# Design review: a minibinder for ribosome-binding factor A

The target was ribosome-binding factor A, a bacterial ribosome assembly protein, from an unclassified cyanobacterium.

Target sequence: MSNSRRVSRVAAQIKREISQIILHEIKDERVLSGMVTVTDVDISGDLQHAKVFVSIYGAKDVKASSMAGIKSVTPEIRNHLAHRMRLRRTPELVFMEDNSLEKTTHVLTLLNHLNLQRQNQLDDCSSVQPYSLD

Starting binder, 78 residues: QELTFDDGYFYYALKVVDDRLYPAFSFNAEGLTKEKAIKSAEKALEEVKKKFGADSEAVKQFEPFLLHNLAIVLRKLQ

Computed backbone of the complex, before any changes:
């Protein structure tokens, strides 16, 4: 098995486990209220450091509060991760905010493919440009 | 009440306490196309509506999070 496939598989496992830890083990209200998505895990080749990229749904102040909460409970998250993965040496975790959505309008066009009740045509009975912000 | 959704592409872990939704999301991009991502999002929404009721506060809270998650996924598939 190539090293890149092993690193990728470990990163995917860490991504799943951190999502479950945040939901089930973390009681910090700032973290819970931020509706956190783990978007990517970038683990070092020696498996000792992992950058965990998160996207937070919410206003700027909610995002800042949730990031502060995540950073404060990072040791707790790492401890849970160690138990779930049965690792003797669990990587150190650094949480980083993923702001990629705020830099593209093309994604908004793709979202119009979803026929969701929240979109403007279901709540307001009409198509709205741009999108649904009226 | 709790719901886990996992179709091999989208993973949701959802918990509802006092009408407040606590969600977590991750996704697997291997073999994922834009069309499959949209379908996974639609399936997840239907499962959430079935579990909690289409007019529930949980569904109202879930929809904008689902859109946010799908936007993340579609951006990474470009």
């Amino acid at each position: 098995m190539s090293n890149s496939r092993r690193v990728s598989r470990v990163a995917a496992q860490i991504k799943r486990e951190i999502s479950q830890i945040i939901l089930h083990e973390i009681k910090d209200e700032r973290v819970l209220s931020g509706m956190v998505t783990v978007t990517d895990v970038d683990i070092s080749g020696d498996l000792q450091h992992a950058k965990v990229f998160v996207s937070i749904y919410g206003a700027k102040d909610v995002k800042a509060s949730s990031m502060a909460g995540i950073k404060s409970v990072t040791p707790e998250i790492r401890n849970h991760l160690a138990h779930r993965m049965r690792l003797r040496r669990t990587p150190e975790l650094v949480f980083m905010e993923d702001n990629s959505l705020e830099k593209t309008t093309h994604v908004l066009t793709l979202l119009n493919h979803l026929n969701l009740q929240r979109q403007n045509q279901l709540d307001d009975c009409s198509s709205v440009q741009p999108y649904s912000l009226d | 009440q709790e719901l886990t959704f996992d179709d091999g592409y989208f993973y949701y872990a959802l918990k509802v306490v006092d009408d407040r939704l606590y969600p977590a999301f991750s996704f697997n991009a291997e073999g994922l196309t834009k069309e499959k991502a949209i379908k996974s999002a639609e399936k997840a929404l239907e499962e959430v509506k079935k579990k909690f009721g289409a007019d529930s506060e949980a569904v109202k809270q879930f929809e904008p999070f689902l859109l946010h998650n799908l936007a993340i996924v579609l951006r990474k598939l470009q």

The site comprised the target's helix around Lys15 to His24, a sheet carrying Met35, Thr37 and Tyr57, and a leucine-rich stretch from Leu101 onward. The binder met it mainly with its second and third strands and second helix.

All structures and outcomes were computed, and none has been tested experimentally. Each candidate was made by editing the best binder so far, called the reference, and was compared with it.

## 1. Proline 23 to asparagine, leucine 66 to phenylalanine

This pair was predicted to roughly match the reference, which was retained. On the third strand, Pro23 had rested against target Met35, whereas Asn23 only grazed that area. Position 66, on the second helix, made no lasting contact with either side chain.

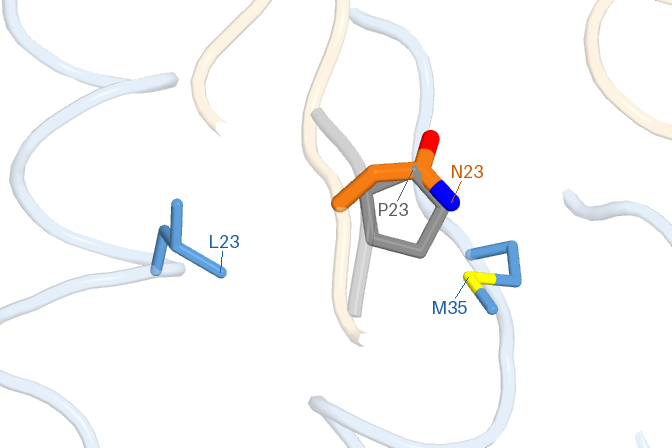
Proline 23 to asparagine near target Leu23 and Met35, with the old side chain gray, the new one orange and target residues blue. Here and below, any dashes link polar atoms that lie close in one sampled model; a bond that most other predictions lack is treated as absent in the text.

## 2. Alanine 13 to glutamine, glutamate 63 to arginine

Better binding was predicted, and this candidate became the reference. On the second strand, Ala13 had hardly reached target His24; the longer Gln13 lay against it and formed a hydrogen bond. Helical Arg63 had no stable partner, so glutamine seemed the likelier contributor, although neither edit was tested alone.

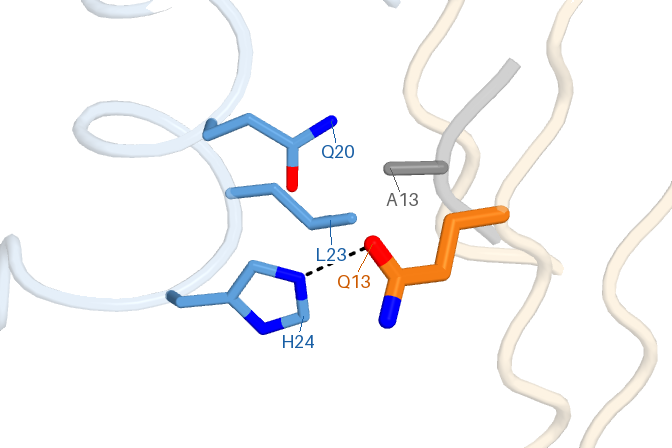
Alanine 13 to glutamine beside target Gln20, Leu23 and His24.

## 3. Arginine 63 to glutamate, asparagine 69 to aspartate

This candidate was predicted to bind less favorably, could not be placed reliably on the target and was not kept. Asn69, on the second helix, had hydrogen-bonded to target Thr37. Since the starting binder tolerated Glu63, the new charge at 69, facing the target's sheet, was the more plausible cause.

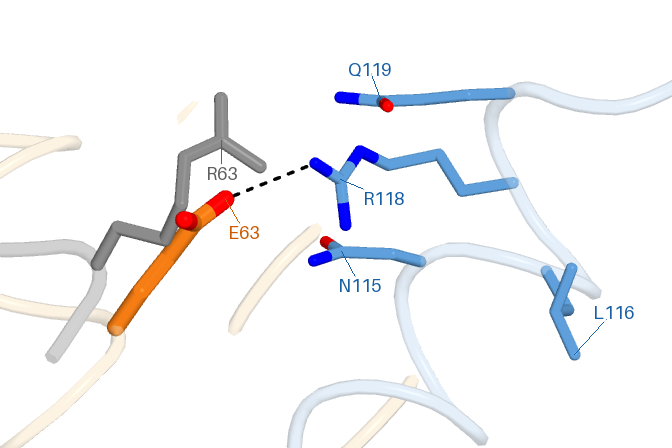
Arginine 63 to glutamate near target Asn115, Leu116, Arg118 and Gln119.

## 4. Asparagine 28 to aspartate

This edit outperformed the reference in the predictions and was carried forward. Neither side chain at this loop position held a target contact. The binder shifted, and its Phe27 and Ala71 lost packing against target Lys15 and Leu101, respectively. The contacts did not explain the gain.

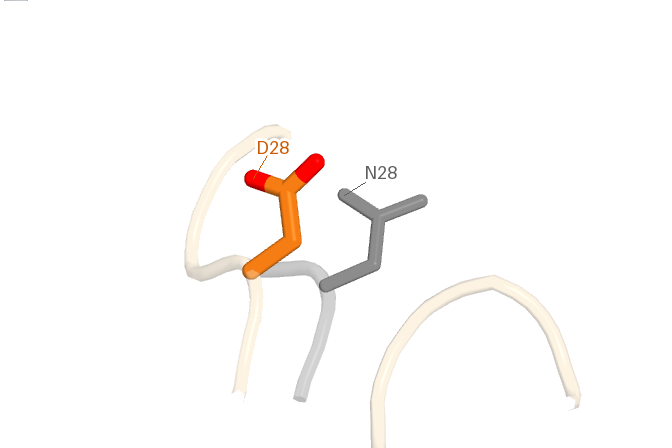
Asparagine 28 to aspartate, with no target residue close enough to draw.

## 5. Arginine 20 to lysine

The prediction was weaker binding, so the edit was dropped. Arg20, on the third strand, had hydrogen-bonded to the backbone of target Leu32 and Ser33; lysine merely brushed Leu32 as the binder moved. With charge unchanged, the loss probably reflected arginine's broader array of hydrogen-bond donors.

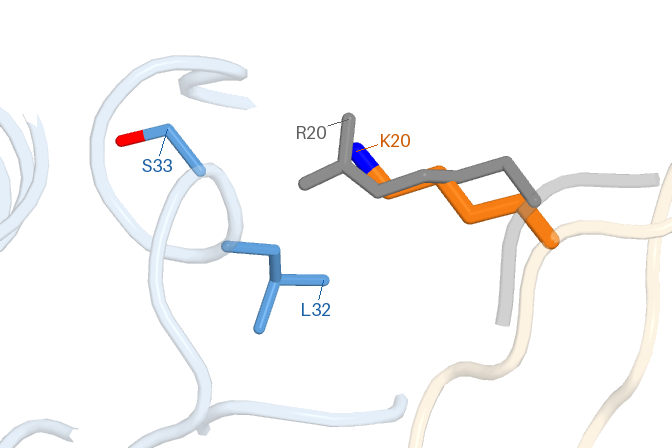
Arginine 20 to lysine beside target Leu32 and Ser33.

## 6. Leucine 74 to phenylalanine

The modelled candidate bound about as favorably as the reference and was not adopted. This second-helix position exchanged contact with target Leu111 for Leu114, apparently an even trade between hydrophobic partners.

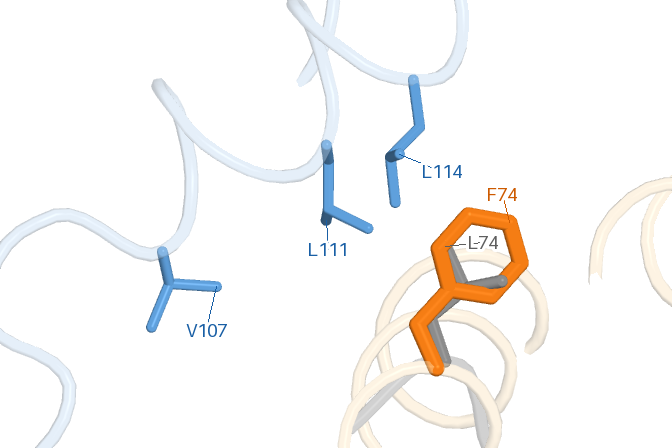
Leucine 74 to phenylalanine near target Val107, Leu111 and Leu114.

## 7. Leucine 14 to tyrosine, leucine 67 to aspartate

These edits were predicted to underperform the reference and were discarded. Strand position 14 stayed out of the interface. Helical Leu67 had leaned on target Tyr131, a contact that aspartate lost, and the binder shifted. Losing nonpolar surface may have hurt, but the two edits could not be separated.

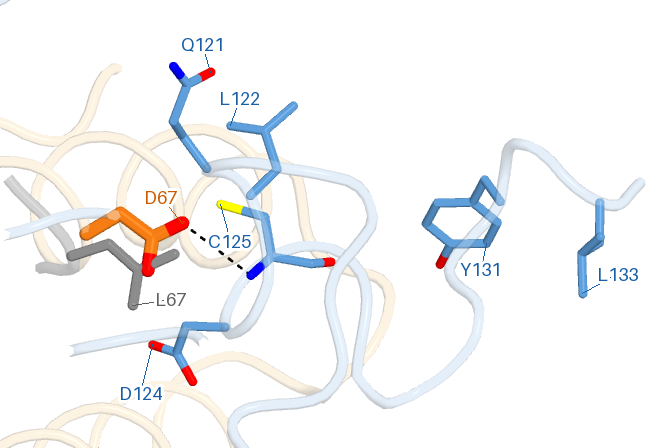
Leucine 67 to aspartate near target residues including Leu122, Tyr131 and Leu133.

## 8. Phenylalanine 65 to aspartate

Far worse binding was predicted, and phenylalanine stayed. Its ring had projected from the second helix onto target Met35; with aspartate, no dependable binding arrangement emerged. A small carboxylate, costly to strip of water, was probably a poor substitute on this hydrophobic patch.

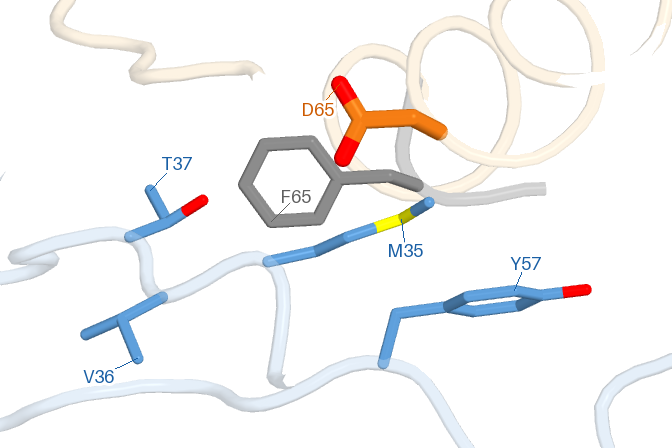
Phenylalanine 65 to aspartate beside target Met35, Val36, Thr37 and Tyr57.

## 9. Alanine 71 to leucine

The modelled complex was less favorable, and the edit was set aside. Helical Ala71 had no persistent contact in the reference, while leucine reached target Leu101, Thr104, Val107 and Leu108. However, the binder moved, and its strands lost contacts with target Ser19, Gln20 and His24. Extra bulk seemed to gain local packing at the expense of the wider fit.

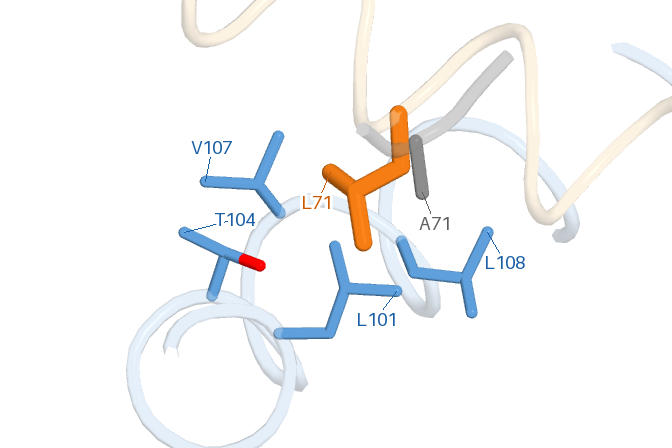
Alanine 71 to leucine among target Leu101, Thr104, Val107 and Leu108.

## 10. Phenylalanine 27 to alanine

This candidate fell below the reference in predicted binding and was not kept. Phe27, on the third strand, had only skimmed target Lys15 and Thr39, and alanine lost even that. The binder repositioned, gaining contacts with target Leu116 but losing its Tyr11 packing against target Gln20. The ring may have helped set the binder's orientation.

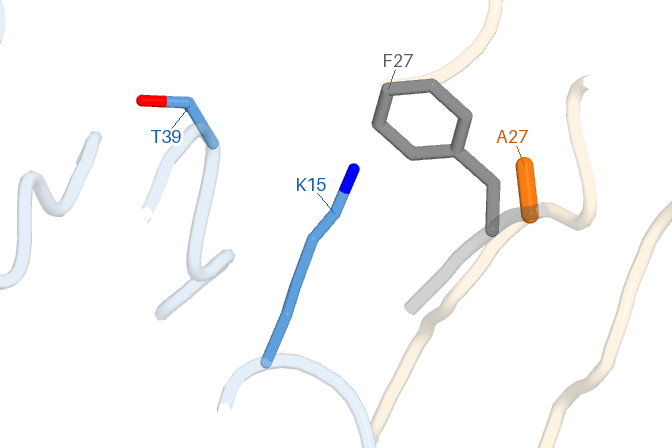
Phenylalanine 27 to alanine near target Lys15 and Thr39.

## 11. Serine 26 to tyrosine, leucine 67 to alanine

Binding was expected to worsen, so the reference stood. Tyr26 lay against target Arg16 and Ser19, which serine had scarcely reached, while Ala67 gave up target Tyr131. The binder shifted, and its Tyr11 and Gln13 lost packing against the target helix. Either added bulk on the strand or the missing leucine could have been responsible.

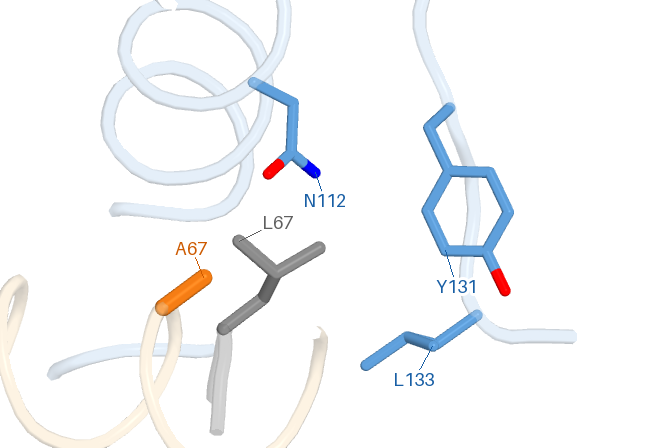
Leucine 67 to alanine near target Asn112, Tyr131 and Leu133.

## 12. Proline 23 to methionine

This candidate was predicted to bind less favorably than the reference and was rejected. Methionine preserved the contact with target Met35, and new contacts appeared elsewhere, so the interface offered no clear explanation. Proline's compactness or rigidity may have mattered.

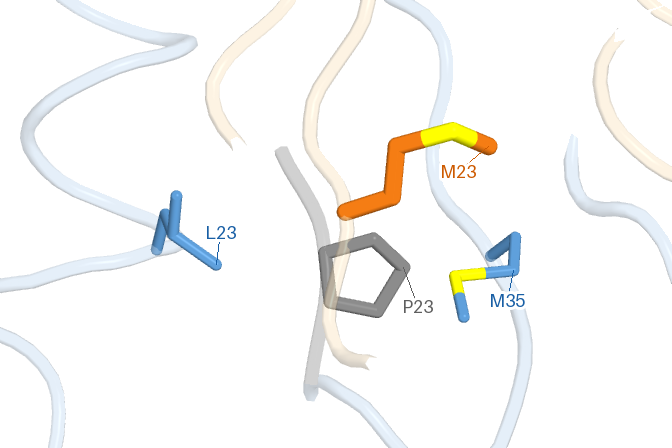
Proline 23 to methionine beside target Leu23 and Met35.

## 13. Proline 23 to lysine

The edit was predicted to underperform the reference by a wide margin and was dropped. Proline had sat against target Met35, but the lysine candidate had no reliable placement. Since neutral asparagine had been tolerated in a paired edit and methionine cost less, charge beside this nonpolar patch was a plausible cause.

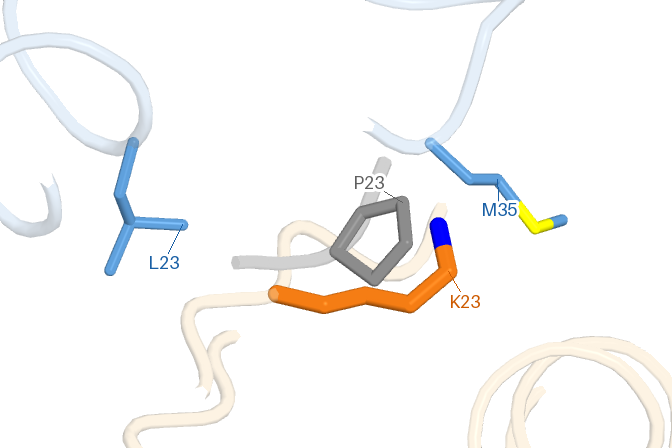
Proline 23 to lysine beside target Leu23 and Met35.

## 14. Lysine 15 to leucine

Poorer binding was predicted, and lysine remained. From the second strand, binder Lys15 had lain along target Leu23 and His24. Leucine held neither contact, and the binder moved. The reach of lysine's unbranched chain probably counted for more than added hydrophobicity.

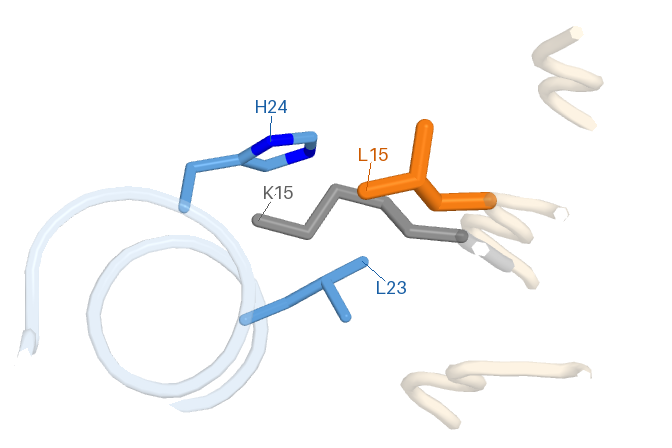
Binder lysine 15 to leucine near target Leu23 and His24.

## 15. Glutamine 13 to valine

The modelled candidate bound far more favorably and became the reference. Valine surrendered the hydrogen bond to target His24 but nestled against Ser19, Gln20, Leu23 and His24. Binder Phe25 gained backbone-to-backbone hydrogen bonds with target Val36 and Val38, while binder Arg20 lost its bonds to the target backbone. Compact, strand-favoring valine probably seated the binder so that its third strand could pair with the target's sheet.

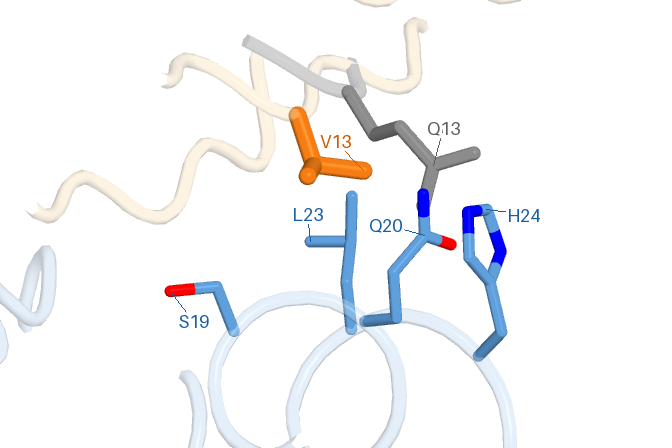
Glutamine 13 to valine among target Ser19, Gln20, Leu23 and His24.

## 16. Tyrosine 11 to phenylalanine, alanine 24 to glycine

This pair fell far short of the reference in the predictions and was discarded. Phe11 kept the packing against target Arg16, Ser19 and Gln20 but, lacking a hydroxyl, lost the hydrogen bond to Gln20. Gly24 lost alanine's contact with target Ser19, and binder Ser26 lost its hydrogen bond to that residue. The missing hydroxyl, a more flexible third strand or both could have been responsible.

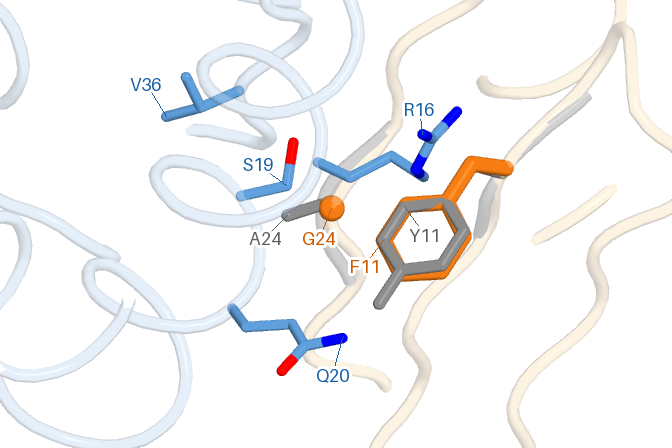
Tyrosine 11 to phenylalanine and alanine 24 to glycine near target Arg16, Ser19, Gln20 and Val36.

## The final design and the target's preferences

Candidate 15 was best overall, with a confidently modelled interface and far better predicted binding than the start. Its net edits were alanine 13 to valine, asparagine 28 to aspartate and glutamate 63 to arginine.

Final sequence: QELTFDDGYFYYVLKVVDDRLYPAFSFDAEGLTKEKAIKSAEKALEEVKKKFGADSEAVKQFRPFLLHNLAIVLRKLQ

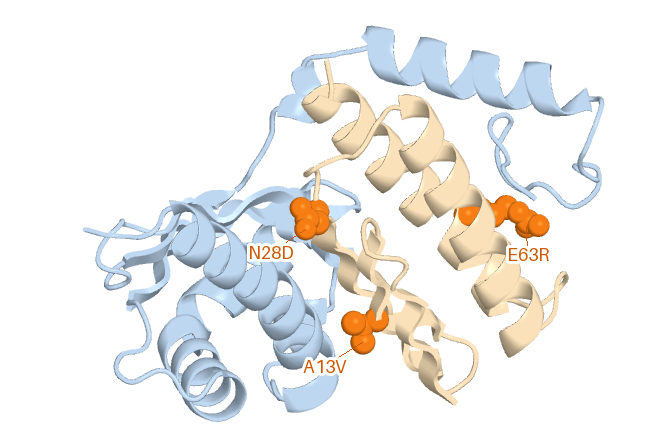
The final complex, with the target pale blue, the binder pale orange and side chains that differ from the start as orange spheres.

Against the target helix, the predictions favored a compact, branched hydrophobic residue at binder position 13, flanked by long Lys15 and hydrogen-bonding Tyr11. At target Met35, they favored binder Pro23 and aromatic Phe65. Binder Phe25 supplied backbone pairing, while His68 and Asn69 hydrogen-bonded to target Ser55 and Thr37, although none of these three was edited alone.

Elsewhere on the binder, the predictions preferred small Ala71, aromatic Phe27, Arg20 and, for unclear reasons, Asp28. Position 74 accepted either leucine or phenylalanine. They most clearly disfavored charges beside target Met35 and the combined loss of the binder's Tyr11 hydroxyl and Ala24 methyl group. Both candidates lacking binder Leu67 also fared worse, and extra bulk brought no predicted benefit when the binder's strands lost contacts with the target helix.